# Designing a minibinder against a DUF2190 family protein

The target was a DUF2190 family protein from Hyphomicrobiales.

Target sequence: MPTSFHNKVSLQGFHFEDSLFTFKLANGITKADEGKAVAFGAAANTVKLVGDGDAIIGRLEVVEDRKVEGQLVGTVALRFINTLPKGAGETITIGQSVCGDGTAGAVRAKVVADDDYGKYNIVVEVLATEVVVAQV

Starting binder sequence: SESMMEKREAFIGEITNDARALVKKEFPGQISKQTEYEFIVIGIKLFLDEGMVDKKEIIREVKKYIEEYLQ

Folding the sequences together gives this model.
Amino acid sequence: MPTSFHNKVSLQGFHFEDSLFTFKLANGITKADEGKAVAFGAAANTVKLVGDGDAIIGRLEVVEDRKVEGQLVGTVALRFINTLPKGAGETITIGQSVCGDGTAGAVRAKVVADDDYGKYNIVVEVLATEVVVAQV
Amino acid sequence: SESMMEKREAFIGEITNDARALVKKEFPGQISKQTEYEFIVIGIKLFLDEGMVDKKEIIREVKKYIEEYLQ
């Protein structure tokens, strides 16, 4: 269901397929981590599961073990409207922005300065163990 | 007193809830959950990017976009 997204509103919705990029994945990431939030890792072209306070680069969509090349790679959505795991015990409300929580790949409410409001992701739904986040 | 950040968050929450209610009430079964999220985000961006500050006006514009999508 691809759609085009510009500064103007599109009648066909959003085109998130143009925001999918391949990164190397930090050691320890597996297919079980698909759907979790990621941040830039220490090495070039590498992402890791978000840690506490990390800016969310994207959502990990696909984990691929390229055994012939000896590389763990992942498809990351840099722009998305989708679920992210909610940190245990965290209170998140609709309209807040999120960052990494102490649980790897999970998120918590982020304190955003007044001048930066709207420059980050926004929570549009709160579920029992997840939040729906728009990062567009 | 609330910070300006908290007031903006609350207003975005109101836009979100009102847009969701609009879809449920006036367009039942006509829009997928994913498309509903997209129209919610459109409503939020009318506030954040276009500077609209009247919630009723924002929701009216969202309704127009939904109607155009469905025609």

Nothing here was measured in a lab; every structure and every outcome came from computational prediction.

## Round 1: I to H at position 42

Replacing I with H at binder position 42 was predicted to impair binding. I42, in the second helix, had rested against the target's V9. The histidine found no lasting partner, and the binder's neighboring V41 lost the target's F14. A polar ring probably suited this greasy patch less well. The starting design remained the parent, the best design so far.

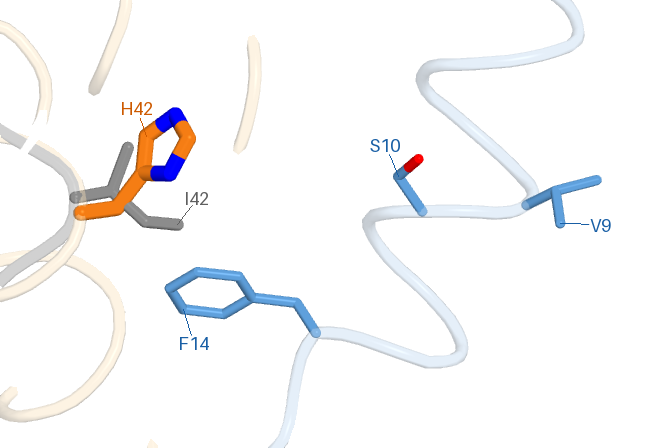
I to H at position 42 near target V9, S10 and F14, with the old side chain gray, the new one orange and target residues blue. Only one of the repeated predictions is pictured each time, with dashes for its possible hydrogen bonds; the text goes by what most predictions agree on, which may be fewer bonds.

## Round 2: R to Q at position 20

Predicted affinity was lower with R to Q at position 20, in the first helix, and the parent was kept. Both side chains hydrogen-bonded to the backbone of the target's V124, so the contacts did not explain the drop. Arginine's positive charge may have helped near the target's acidic E125.

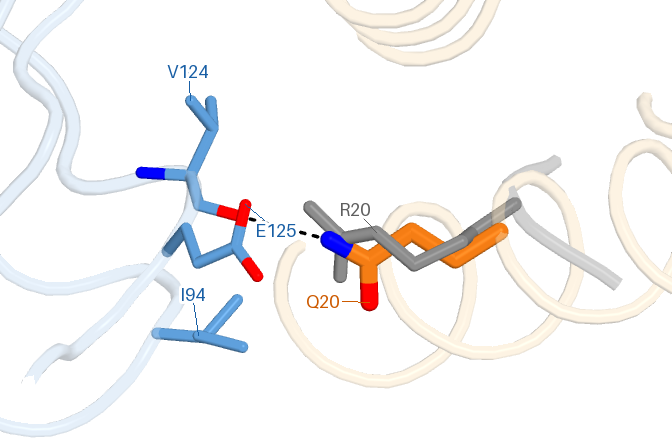
R to Q at position 20, with target I94, V124 and E125.

## Round 3: Y to I at position 37

The Y to I substitution at position 37 scored below the parent and was dropped. From the second helix, Y37 had lain against the target's I81, V124, E125 and V132 and hydrogen-bonded to E125. Isoleucine, shorter and without a hydroxyl, kept only V132.

The binder moved, bringing its F39 to the target's L11 but breaking the hydrogen bond from its Q34 to the backbone of target I81. The site seemed to need tyrosine's combination of a broad ring and a polar tip.

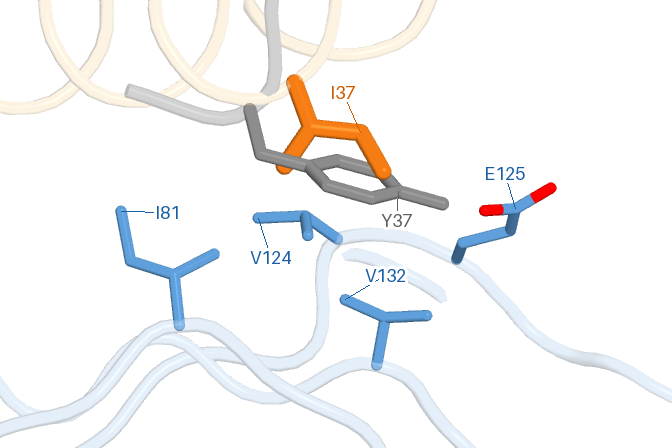
Y to I at position 37, with target I81, V124, E125 and V132.

## Round 4: E to A at position 36

Changing E to A at position 36 was predicted to destabilize the complex, so the parent stood. Neither version of this second-helix residue consistently touched the target. Yet the binder settled differently, and its I12 lost the target's I122. The effect was presumably indirect, and the contacts left its cause unclear.

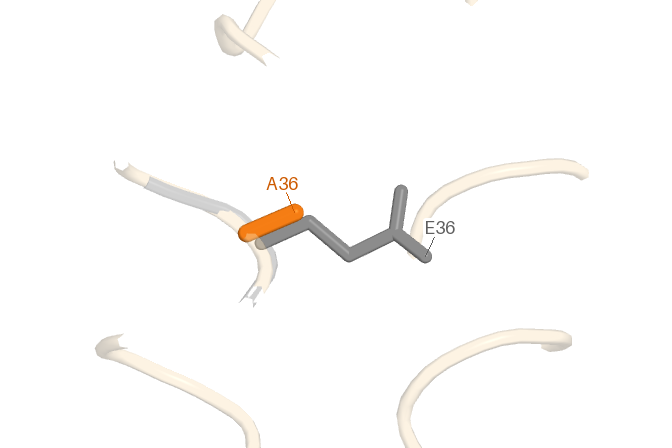
E to A at position 36, with no target residue near enough to draw.

## Round 5: L to F at position 48

L to F at position 48 left predicted affinity about the same, and the leucine was retained. Late in the second helix, L48 had met the target's Y117 and G118, whereas phenylalanine met G118 and I122. Trading one hydrophobic neighbor for another apparently evened out.

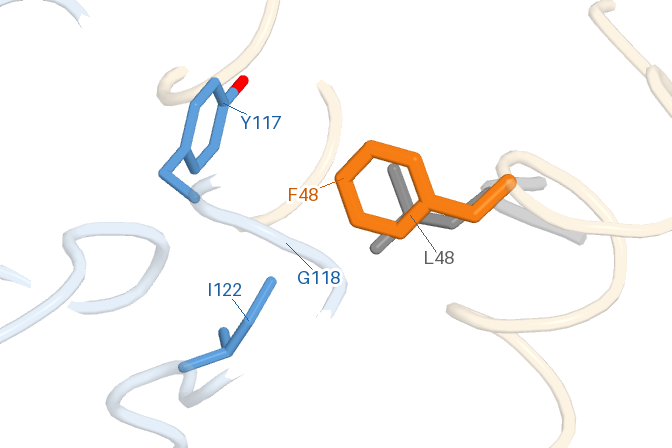
L to F at position 48, with target Y117, G118 and I122.

## Round 6: E to D at position 38

Swapping E for D at position 38 was predicted to impair binding and was not carried forward. E38, in the second helix, had leaned on the target's F14, while aspartate only grazed the target's I81. The charge was unchanged, which suggested that the length of glutamate's side chain mattered for reaching the aromatic ring.

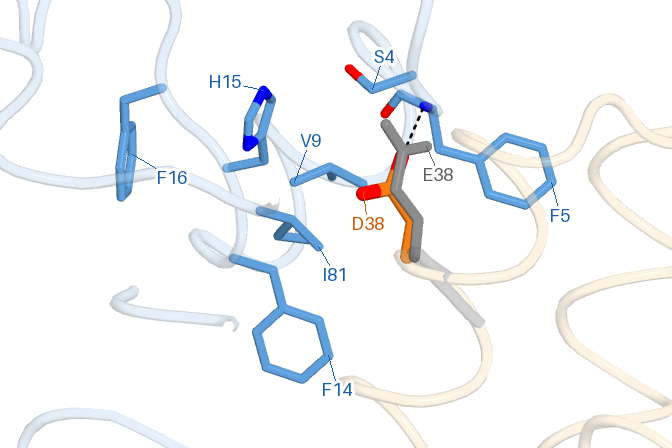
E to D at position 38, with nearby target residues including F14 and I81.

## Round 7: V to L at position 41

With V to L at position 41, predicted affinity was far lower, and the parent stayed. V41, midway along the second helix, had nestled against the target's F14 and I81. Leucine kept F14 but exchanged I81 for A134 and V136, while the binder's I12 lost the target's I122. Both side chains are hydrophobic, so the likely problem was fit, with the longer one disturbing packing elsewhere.

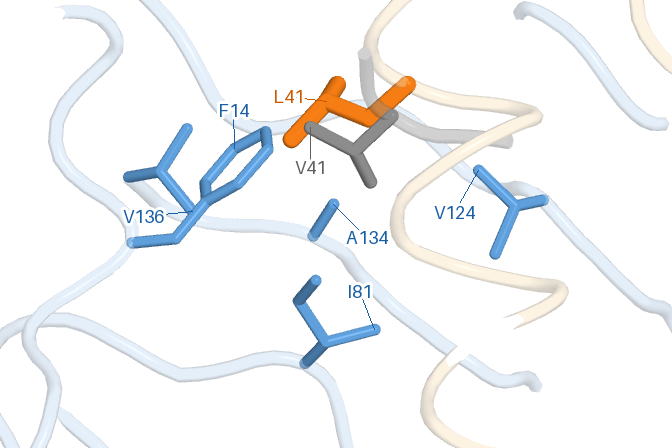
V to L at position 41, with target F14, I81, V124, A134 and V136.

## Round 8: E to A at position 38

The E to A variant at position 38 scored below the parent and was set aside. Alanine touched the target's L11 instead of F14, in a repositioned binder whose I12 lost target I122 and whose V41 lost target F14. Like aspartate, it was probably too short to do glutamate's job.

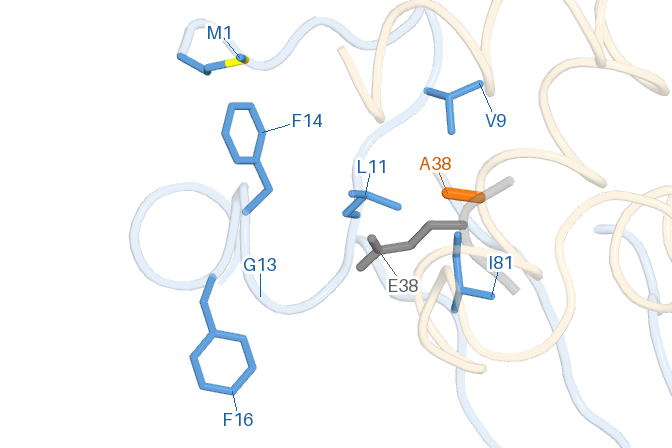
E to A at position 38, with nearby target residues including L11, F14 and I81.

## Round 9: M to P at position 4

M to P at position 4 made little difference to predicted binding and was not adopted. M4 had contacted the target's D114, which proline merely brushed. As the binder resettled, its E38 and V41 left the target's F14, while its V41 and K45 picked up the target's F16.

These changes may have offset each other. Proline also tends to be tolerated near the start of a helix, as it was here in the first.

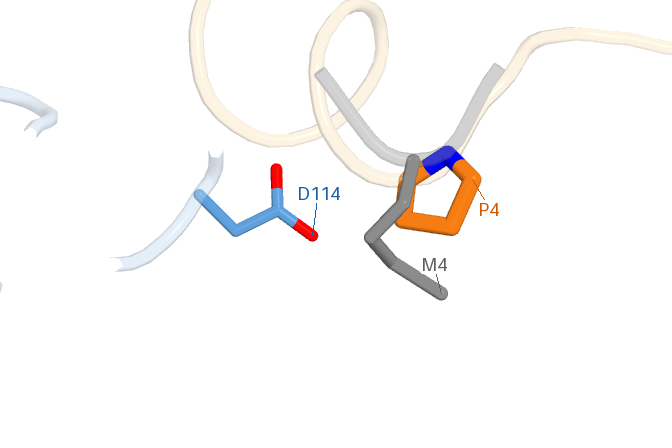
M to P at position 4, with target D114.

## Round 10: I to H at position 12

Substituting H for I at position 12 was predicted to destabilize the complex severely, leaving the parent in place. From the first helix, I12 had fitted against the target's G95, Y117 and I122. The variant could not be placed on the target reliably, so it had no contacts to interpret. A flat, polar ring was plausibly a poor match for this largely nonpolar spot.

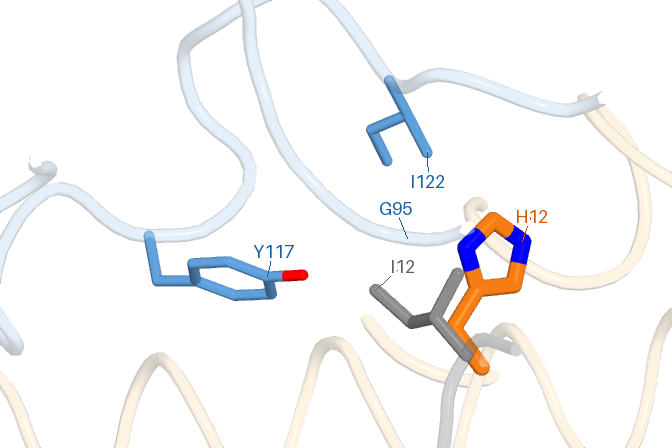
I to H at position 12, with the variant overlaid on the parent's pose beside target G95, Y117 and I122.

## Round 11: T to E at position 35

T to E at position 35 was predicted to improve binding, and this variant became the parent. Neither side chain at this second-helix position held a stable contact with the target. The binder adjusted its placement, and its M5 gained the target's D114 while losing V112.

Those contacts did not clearly account for the gain. Glutamate favors helices more than threonine does, so it may have steadied the binder itself.

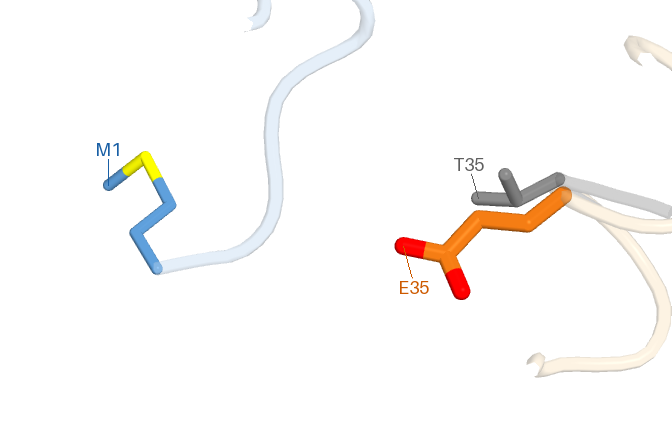
T to E at position 35, with target M1.

## Round 12: I to H at position 42

On the new parent, I to H at position 42 again gave lower predicted affinity and was discarded. Here I42 had rested on the target's F14, and histidine once more lacked a consistent partner. The binder's L48 gained target Y117, while its M5 lost target D114. The repeat strengthened the case for a hydrophobic side chain at this position.

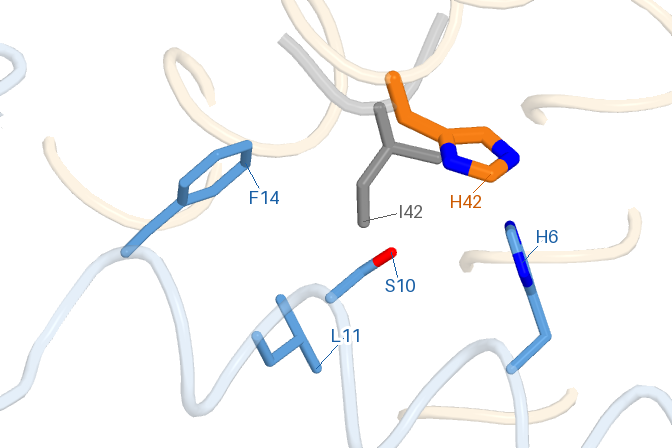
I to H at position 42, with target H6, S10, L11 and F14.

## Round 13: F to Q at position 39

The F to Q substitution at position 39 scored far below the parent, which was kept. F39, in the second helix, had covered the target's L11, but with glutamine no trustworthy bound arrangement emerged. Losing the large nonpolar ring probably removed useful packing against the target, and perhaps within the binder too.

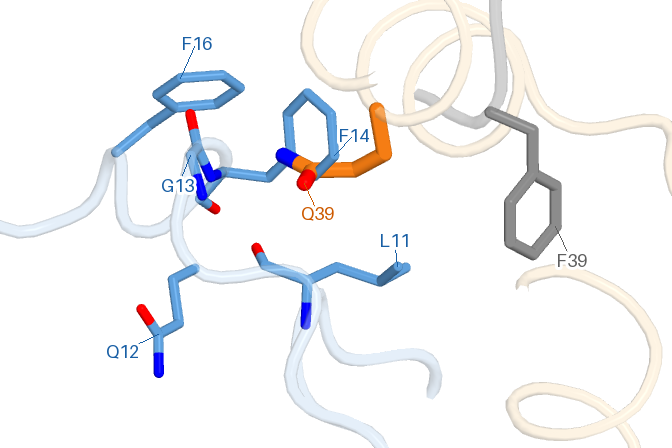
F to Q at position 39, with the variant overlaid on the parent's pose near target residues including L11 and F14.

## Round 14: I to Y at position 12

Changing I to Y at position 12 was predicted to impair binding badly, so isoleucine stayed. Tyrosine still reached the target's G95 and I122, but not Y117. The binder was displaced: its M5 lost target D114, and its E38 and I42 lost target F14. Together with the histidine result, this suggested a site shaped for a branched aliphatic side chain, with little tolerance for rings.

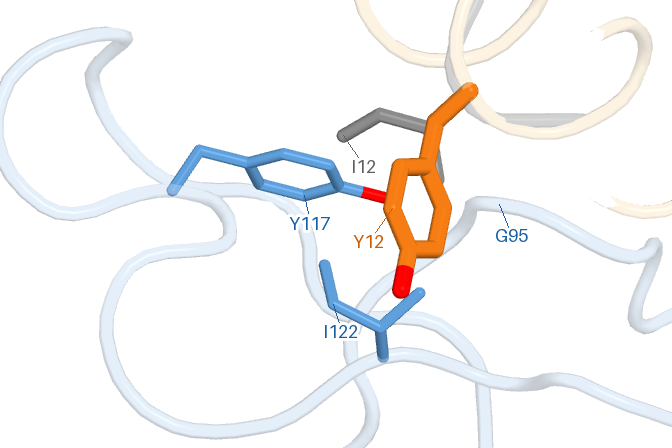
I to Y at position 12, with target G95, Y117 and I122.

## Round 15: I to T at position 40

Predicted affinity fell with I to T at position 40, and the parent was unchanged. I40, in the second helix, had pressed against the target's V124, which the smaller, polar threonine hardly reached. In the altered arrangement, the binder's R20 formed a salt bridge with target E125, and its M5 lost target D114. The new charge pair apparently could not make up for the lost packing.

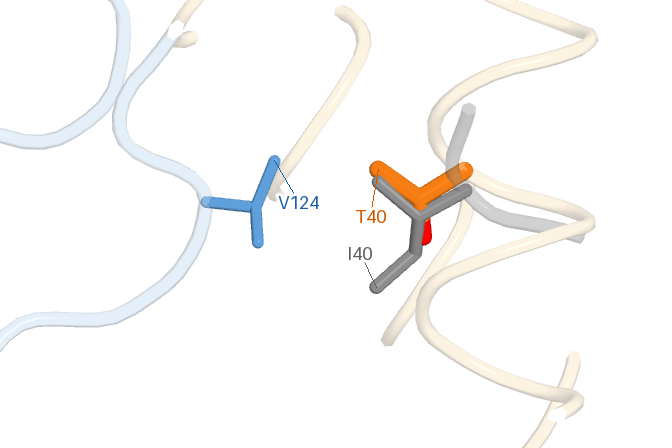
I to T at position 40, with target V124.

## Round 16: E to Q at position 68

E to Q at position 68 was predicted to destabilize the complex and was left behind. E68, in the third helix, had only skimmed the target's K8. Glutamine made no persistent contact, though the binder's E38 gained the target's L11. Removing a negative charge near a lysine may have cost some attraction, but so faint a contact was weak evidence.

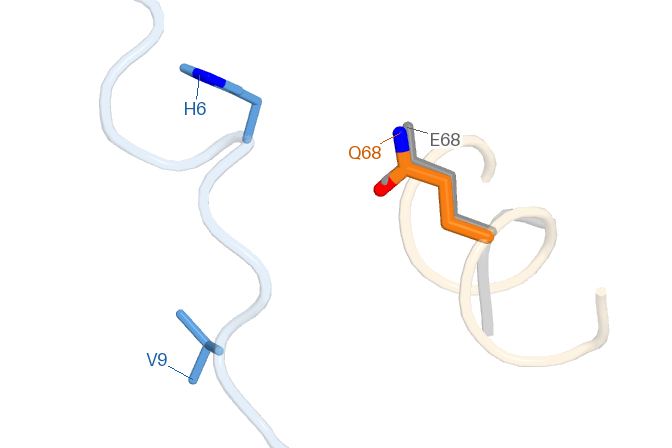
E to Q at position 68, with target H6 and V9.

## Round 17: T to I at position 16

The T to I variant at position 16 scored above the parent and took its place. Both side chains reached from the first helix to the target's I94 and V124. Isoleucine replaced a hydroxyl with extra hydrocarbon, which likely suited those nonpolar neighbors better. Elsewhere, the binder's I42 gained target F5 and its E50 gained target P2, while its M5 lost target D114.

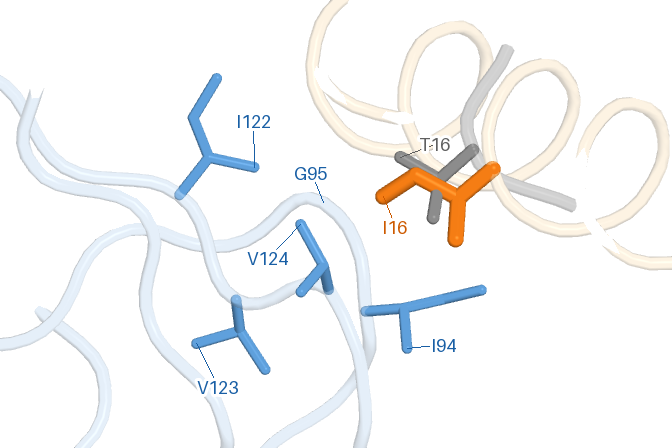
T to I at position 16, with target I94, G95, I122, V123 and V124.

## Round 18: I to R at position 16

With I to R at position 16, predicted affinity was far lower, and isoleucine was kept. I16 had sat against the target's I94 and V124, whereas the arginine variant yielded no dependable binding pose. The site had accepted threonine and favored isoleucine, so a long, charged side chain was probably too bulky and too costly to bury.

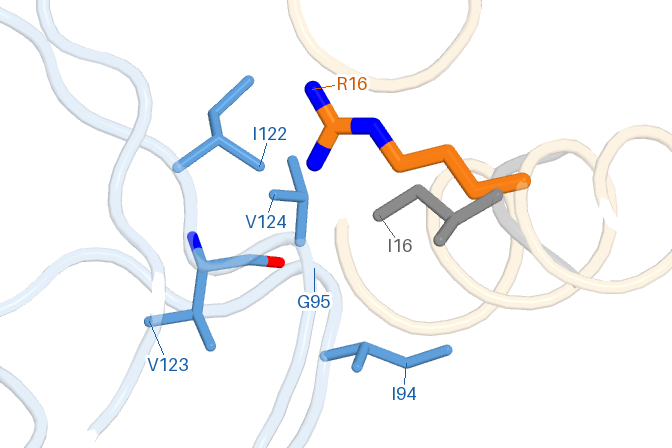
I to R at position 16, with the variant overlaid on the parent's pose beside target I94, G95, I122, V123 and V124.

## The final design

The best design came from round 17 and carried T to E at position 35 and T to I at position 16. It scored far above the start, and its interface was predicted with confidence.

Final binder sequence: SESMMEKREAFIGEIINDARALVKKEFPGQISKQEEYEFIVIGIKLFLDEGMVDKKEIIREVKKYIEEYLQ

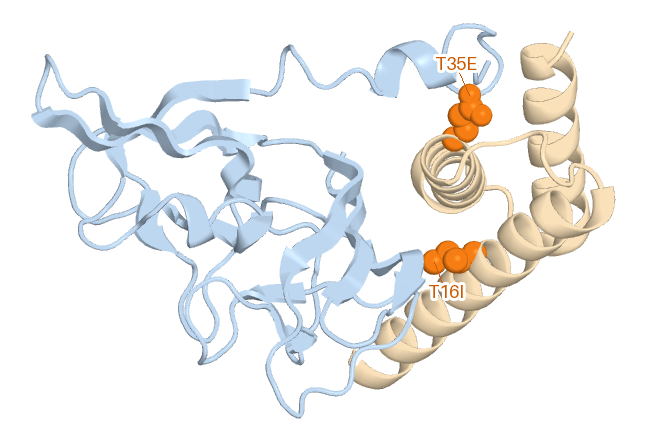
The final complex, with the target pale blue, the binder pale orange and the side chains that differ from the start as orange spheres.

## What this target wants from a binder

The predictions favored branched hydrophobic side chains against the target's I94, G95, I122 and V124, supplied by isoleucine at binder positions 12, 16 and 40. Near the target's F5, L11, F14 and I81, they favored the binder's aromatic F39, compact V41 and nonpolar I42, plus the reach of E38.

Binder Y37 combined broad packing with a hydrogen bond to target E125. Around it, the final model had a salt bridge from binder K33 to E125, and hydrogen bonds from binder R20 and Q34 to the backbones of target V124 and I81. Glutamate was preferred at binder positions 35, 36 and 68 despite little direct contact, while positions 4 and 48 tolerated the substitutions tried.

The predictions argued against rings at binder position 12, arginine at 16, extra length at 41, shorter side chains at 37 or 38, and polar replacements at 39, 40 or 42.